# Minibinder designs against the L-cystine import ATP-binding protein TcyN

The target is TcyN from Planctomycetaceae.

Target sequence: MDDKTSKDGYVIELRNVSRQFGTQQVLRDVSFGVRRGETLVVIGESGCGKSVTMKLIMNLLQPTQGDVLWNDRSISDRSPRELHRDRLRIGYLFQGAALFDSLSVYENVAFGLTQNTKLKKAEIDQIVVERLREVGLSETISQKKPAQLSGGMKKRVGLARALAMTPEVMLYDEPTTGLDPVMTDVINELILQTRASRPVTSIVVTHDMSTVKKVADRIIMLYPLARLNSGEEQIVFEGTADEAFACSSPRVHQFVYGEAGDRIREMAEAA

Starting binder sequence: MEDDLFSIESAKKLLEKYFKTLSPKARSPLKEKLEKLEKTTDPDEAEEILFQILFFIYIYSRSDDDRRRRRR

In silico complex, binder last:
């Protein structure tokens, strides 16, 4: 069931990807990839295309130009059966909790298992307990509803759900946004522990530099097209976190240090 | 060409198209998210809910092999 690609290939790759919505272009000629076992962090300001990138990786959107590949094969080369099977190997942690309010914790975590496997109830029960423990939650909350959970607990239930199918790839969409500093570090530690216990390949999209510093093997920075000149590349940085903090580019420096620069004036003029 | 992909109308069309492929356990929770989408006034929240609907449709669509075996 594993792919047959060499170690030279990317597990997830965008090749010269552009994406347009009507007249608004969000991505222009973007190329990058992540290798097996690597954690790639994608950073950038709101509106830079981080969310669109995640949708393209999941094949919930198709590129206007270019190609997206899983394990060195274009997504478009897959039959419907292959696409369904391969998509199940990708786990996704949503920015919001994304839990179903009418379902218990158990039912939320088990959601993919009950639809996509023939496992017996006892087997699913065992998996759910284990996934909750892996995210620091007791099985005693299994019958609670999302309304009974703190925001940090909801996020960890969402992570347990994403891990339930034992994915080969984890996509983390703003995993720490809205959390206090202690829970932020808990989530970042869980990302590291997941990678250590399962040789998953990971992409994290975030603007949280503490997450970047803690989890990234490599980062790329996307810049909003509206603020780029014609001919400029949209990936304005690639390297390690240490290199990003040492980078002299004003665009990179302003982002990693959280500096407004000319943003207030620019926002007023964009009206 | 897919200008309306992330609209309430698009989500409804996708749900209707794939309703027969959804397990009974998935149908009601996904309609719950659609109802929330219809009540939401914040554009950013609406986009997130729509993405969740699309994602969970793909997770809860049964494969053709599973449907074929269950029909028997």
């Amino acid at each position: 069931m594993d792919d047959k690609t060499s170690k030279d290939g990317y597990v997830i790759e965008l090749r010269n990807v552009s994406r347009q919505f009507g007249t608004q272009q969000v991505l222009r000629d973007v190329s990058f990839g992540v290798r097996r076992g690597e954690t790639l962090v994608v950073i950038g300001e709101s509106g830079c295309g981080k969310s669109v990138t995640m949708k393209l990786i999941m094949n919930l959107l198709q590129p206007t130009q270019g190609d997206v590949l899983w394990n060195d094969r274009s997504i478009s080369d897959r039959s419907p059966r292959e696409l369904h099977r391969d998509r199940l190997r990708i786990g996704y942690l949503f920015q919001g909790a994304a839990l179903f309010d009418s379902l218990s914790v158990y039912e939320n975590v088990a959601f993919g298992l009950t639809q996509n496997t023939k496992l017996k109830k006892a087997e699913i029960d065992q998996i759910v307990v284990e996934r909750l423990r892996e995210v620091g939650l007791s099985e005693t909350i299994s019958q609670k509803k999302p309304a009974q959970l703190s925001g940090g607990m909801k996020k960890r239930v969402g992570l347990a759900r994403a891990l339930a199918m034992t994915p080969e790839v984890m996509l983390y969409d703003e995993p720490t946004t809205g959390l206090d500093p202690v829970m932020t570090d808990v989530i970042n530690e869980l990302i590291l522990q997941t990678r250590a216990s399962r040789p998953v390949t990971s992409i994290v999209v975030t603007h949280d530099m503490s997450t970047v510093k803690k989890v990234a093997d490599r980062i790329i920075m996307l810049y909003p097209l509206a603020r780029l000149n014609s001919g400029e590349e949209q990936i304005v940085f690639e390297g390690t976190a240490d290199e990003a903090f040492a980078c002299s580019s004003p665009r990179v420096h302003q982002f990693v240090y959280g500096e407004a620069g000319d943003r207030i004036r620019e926002m007023a003029e964009a009206a | 060409m897919e200008d309306d992909l992330f609209s309430i109308e698009s989500a409804k069309k996708l749900l209707e198209k794939y309703f027969k492929t959804l397990s009974p356990k998935a149908r009601s929770p996904l309609k719950e998210k659609l109802e929330k989408l219809e009540k939401t006034t914040d554009p950013d929240e609406a986009e997130e809910i729509l993405f969740q609907i699309l994602f969970f449709i793909y997770i809860y669509s049964r494969s053709d092999d599973d449907r074929r075996r269950r029909r028997r």

All structures and outcomes described here are model predictions, not experimental measurements.

## F51R and D66V

Binder F51, in helix 3, packs against target K55, L60, Y92 and F94, while D66, in helix 4, has no steady contact. Our model suggests that F51R with D66V severely hinders recognition of the target, and the starting design remains the baseline. No reliable bound arrangement emerges. A charge in a largely nonpolar patch beside target K55 is the likelier cause, although neither change is tested alone.

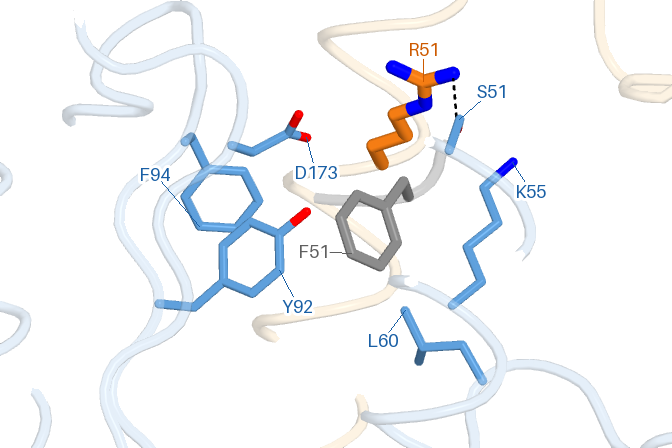
F51R near target K55, L60, Y92 and F94, with the old side chain gray, the new one orange and target residues blue. Dashes in these pictures mark polar contacts in a single prediction; the text counts only contacts that most of the models share.

## L54R and I59Y

In binder helix 3, L54 only grazes target L60, and I59 lightly touches target H84, L88 and N116. Following L54R and I59Y, the binder is predicted to bind more strongly, and this design becomes the baseline.

R54 remains peripheral, but Y59 packs against target M58, L60, R87 and I90 and hydrogen-bonds to the M58 backbone. Binder M1, F51 and Y60 also gain packing. The larger ring plausibly fills space that isoleucine leaves empty, though the gain belongs to the pair.

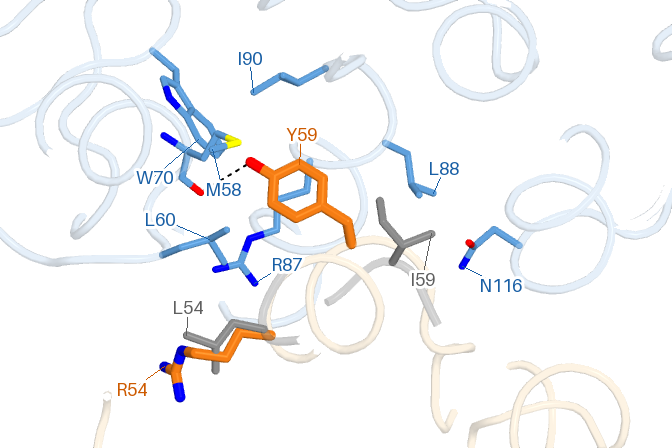
I59Y and L54R near target M58, L60, R87 and I90.

## E47Q and Y60E

In binder helix 3, E47 forms a salt bridge with target K55, and Y60 lies against target L88, F111 and G112. Computationally, the binder carrying E47Q and Y60E binds less favorably than the baseline, so both changes are dropped.

Q47 makes no steady contact. E60 touches target F111 and Q115 but leaves L88 and G112. Binder F51 and Y59 lose hold of target M58, while Y59 gains target L88 and binder D66 pairs with target R81. The lost salt bridge and reduced aromatic packing may both contribute.

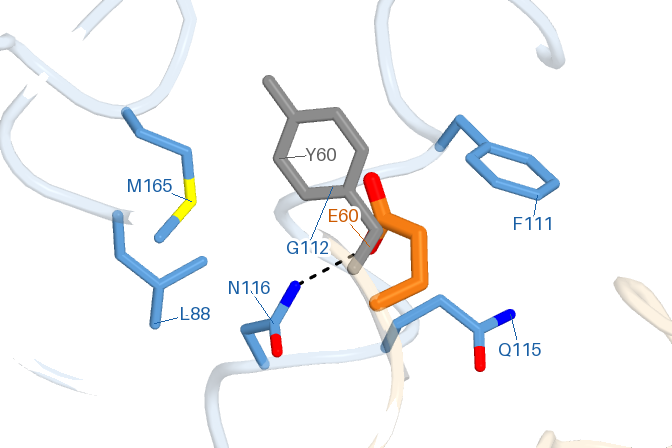
Y60E near target L88, F111, G112 and Q115.

## L30D and F56Q

Binder L30, in helix 2, rests on target F100, and F56, in helix 3, contacts target F94, F100, F111 and R161. In the prediction, L30D with F56Q renders the binder far less sticky toward the target, and the baseline stands. The model cannot place the binder with confidence. Both changes put polar groups against an aromatic cluster, probably sacrificing hydrophobic burial.

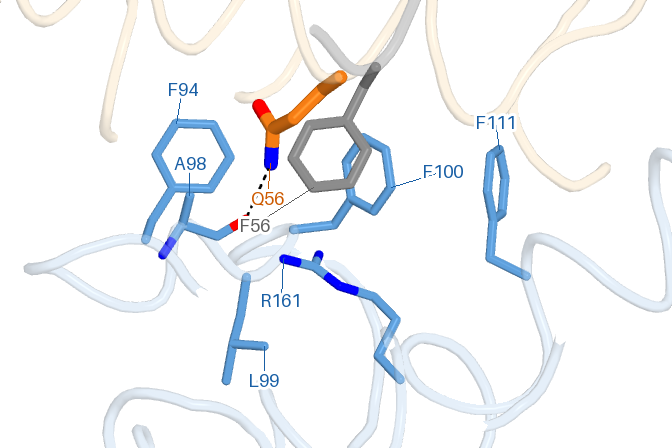
F56Q near target F94, F100, F111 and R161.

## P29L and F55Y

Binder P29, in helix 2, touches target F100 and L103, while F55, in helix 3, packs against target M58, L60, Y92 and F94. The predicted effect of P29L with F55Y is to boost binding, making this design the new baseline.

L29 keeps the proline's partners and also reaches target F111, whereas Y55 has the same partners as F55. Binder K25 gains target F111, and Y59 gains packing on target L88 and a backbone hydrogen bond to N116. Binder M1, L30 and F51 lose some packing. Leucine's longer nonpolar reach may explain the improvement, but it is not isolated.

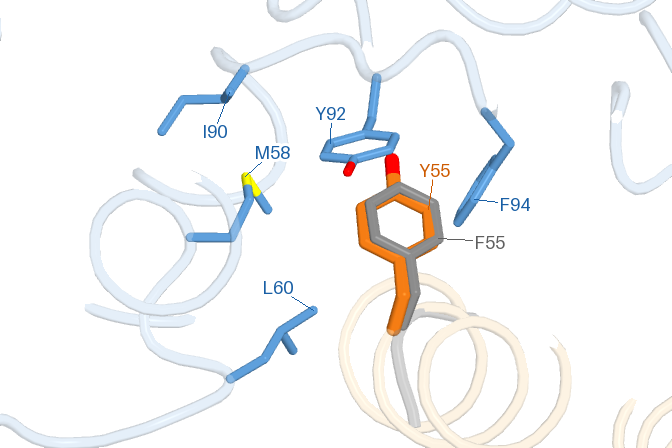
F55Y near target M58, L60, Y92 and F94.

## E2Y and R67D

Neither binder E2, in the N-terminal loop, nor R67, in helix 4, contacts the target steadily. Our model suggests that E2Y with R67D has little effect on recognition, and the baseline is kept. The replacements make no steady contact either, which probably explains the tolerance.

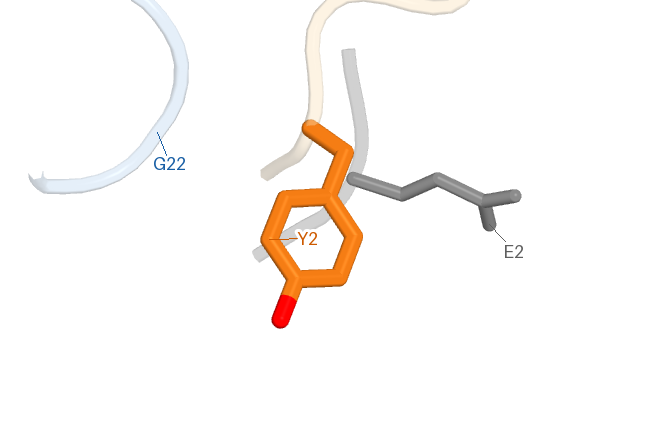
E2Y near target G22.

## Q52Y and F56Y

In binder helix 3, Q52 packs against target F94 and A98, and F56 against target F94, F100 and R161. Following Q52Y and F56Y, predicted binding is weaker, and neither change is kept.

Both tyrosines hydrogen-bond to target R161, and Y52 adds packing on F100 and a hydrogen bond to the A98 backbone. However, Y56 loses target F100, and binder Y60 loses target G112. Crowding or the cost of burying hydroxyl groups may outweigh the new bonds.

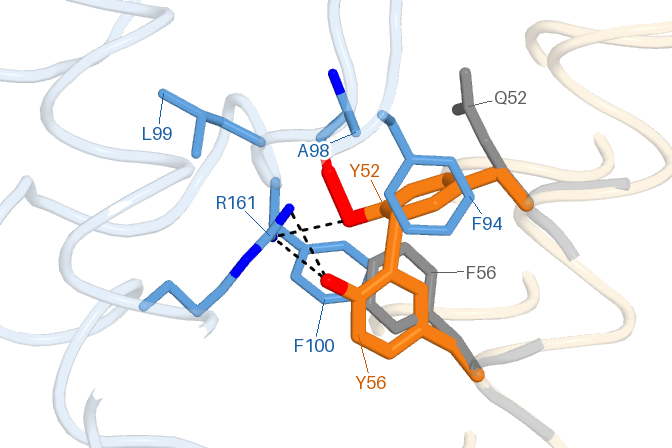
Q52Y and F56Y near target F94, A98, F100 and R161.

## F51L and R54K

In the baseline's helix 3, F51 packs against target K55 and L60, and R54 skims target L60. Computationally, the binder carrying F51L and R54K binds comparably to the baseline, which is retained.

L51 contacts target K55, Y92 and F94, and K54 hydrogen-bonds to the target L60 backbone, while binder F6 loses target F21. Given the earlier result with arginine, position 51 appears to need nonpolar character more than a ring.

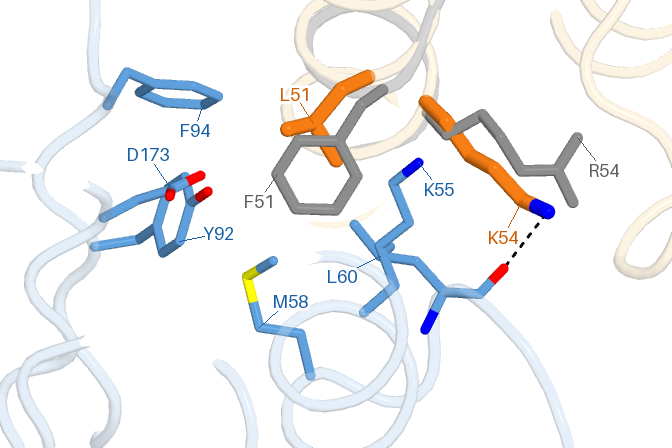
F51L and R54K near target K55, L60, Y92 and F94.

## R68D and R72E

Binder R68, in helix 4, and the terminal R72 have no steady target partners. In the model, R68D with R72E leaves the binder about as sticky as before, and the baseline holds. The acidic replacements also lack partners, so charge at these positions seems to matter little.

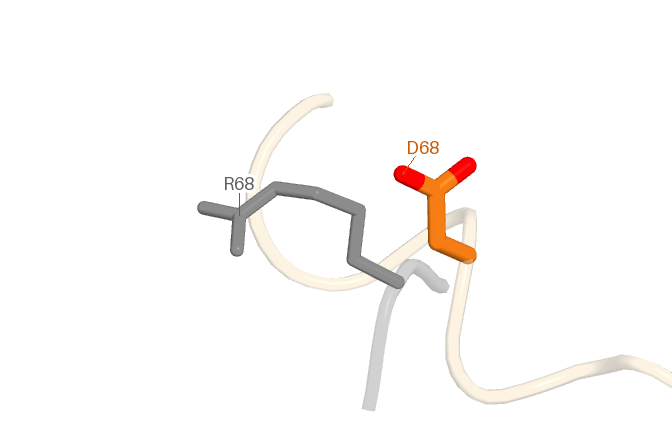
R68D, with no target residue close enough to be drawn.

## L29E and E32D

In binder helix 2, L29 packs against target F100, L103 and F111. Binder E32 touches target F100 and hydrogen-bonds to S102 and the D101 backbone, despite lying near D101's like charge. L29E with E32D is predicted to reduce binding sharply, and the pair is discarded.

E29 keeps target F100 and L103 and hydrogen-bonds to S102, but loses F111. D32 makes no steady contact. Binder K33 loses its hydrogen bond to the target L99 backbone, although binder K25 gains target L103. Aspartate is probably too short to reach the loop, and glutamate at 29 likely suits its nonpolar surroundings poorly.

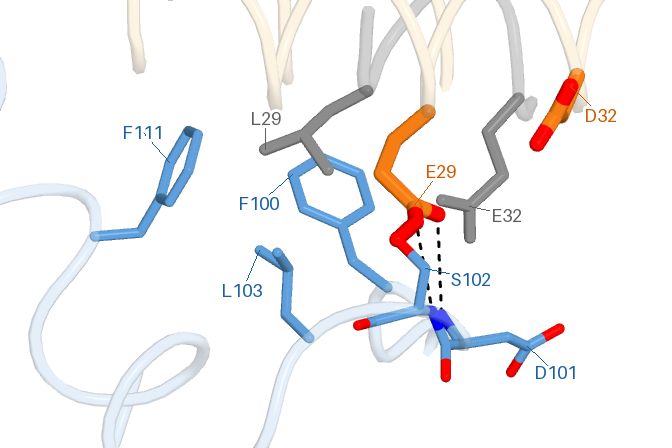
L29E and E32D near target F100, D101, S102, L103 and F111.

## S63I and D65E

Binder S63, in the loop before helix 4, has no steady contact, while D65, within that helix, forms a salt bridge with target R81. Our model suggests that S63I with D65E leaves recognition essentially unaffected, so the baseline stays. I63 just brushes target H84, and E65 loses the salt bridge, which therefore seems dispensable.

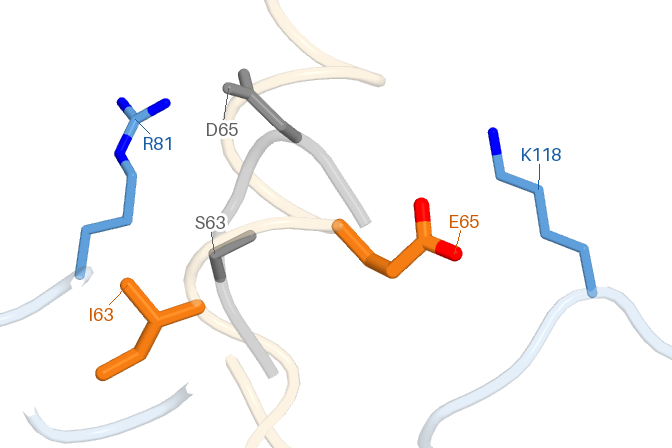
S63I and D65E near target R81 and K118.

## F6L and Y18F

Binder F6, in the N-terminal loop, packs against target F21 and L61, whereas Y18, in helix 1, has no steady contact. Following F6L and Y18F, the binder is expected to bind about as strongly as before, and neither is adopted. L6 keeps only target F21, and F18 gains no partner. A smaller nonpolar residue apparently suffices at this edge.

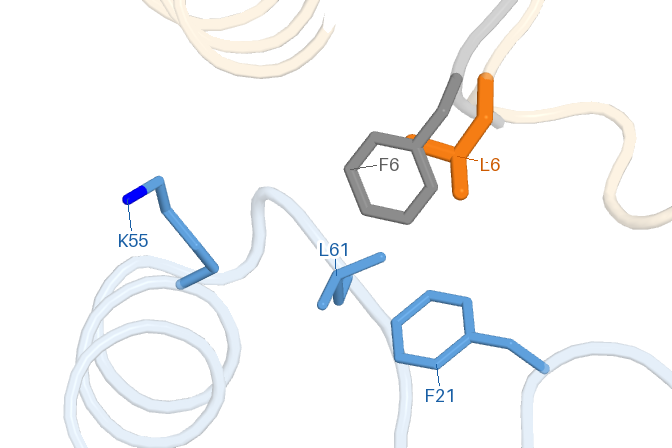
F6L near target F21, K55 and L61.

## S61A and R68D

Binder S61, just after helix 3, hydrogen-bonds through its backbone to target H84, and R68 has no steady partner. Computationally, the binder carrying S61A and R68D matches the baseline closely and does not replace it. A61 preserves the bond, which needs no side-chain hydroxyl, and D68 again makes no steady contact.

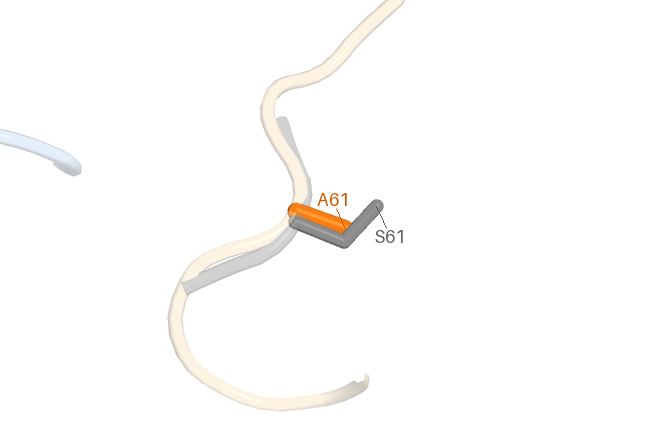
S61A, with no target residue close enough to be drawn.

## Q52V and Y55F

In binder helix 3, Q52 contacts target F94 and A98, and Y55 contacts target M58, L60, Y92 and F94. In the prediction, Q52V with Y55F makes the binder neither appreciably more nor less sticky, leaving the baseline in place.

Both replacements keep the same partners, though binder F6 loses target F21. The hydroxyl at 55 appears unnecessary, which points toward P29L as the source of the earlier gain without proving it.

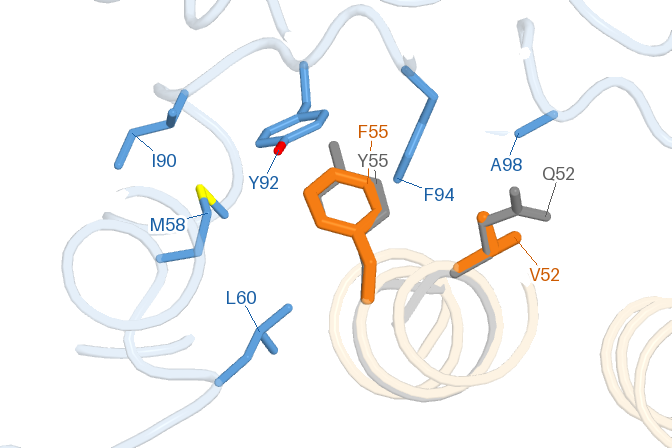
Y55F and Q52V near target M58, L60, Y92, F94 and A98.

## The best design and what the target favors

The best design carries P29L, L54R, F55Y and I59Y. It has a confidently modelled interface and is predicted to bind far better than the starting design.

Final binder sequence: MEDDLFSIESAKKLLEKYFKTLSPKARSLLKEKLEKLEKTTDPDEAEEILFQIRYFIYYYSRSDDDRRRRRR

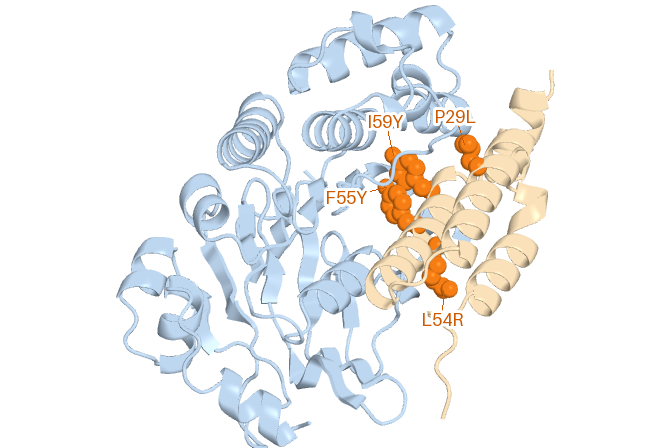
The final complex, with the target pale blue, the binder pale orange and side chains that differ from the start as orange spheres.

The predictions favor a largely nonpolar face on binder helix 3. That means phenylalanine or leucine at 51, either phenylalanine or tyrosine at 55 against target M58, L60, Y92 and F94, and phenylalanine at 56 against target F94 and F100. Glutamine or valine fits at 52, and tyrosines at 59 and 60 cover target L88 and F111. In helix 2, the model favors leucine at 29 against target F100, L103 and F111, and glutamate at 32 to reach the target's D101–S102 loop.

Because every change is tested in a pair, these individual preferences are inferences. The predictions argue against charged residues at binder positions 29, 30, 51 and 60, glutamine at 56, a shorter acid at 32, and tyrosines at both 52 and 56. The changes tried near either end of the binder make little predicted difference, with the possible exception of D66V, which appears only alongside F51R.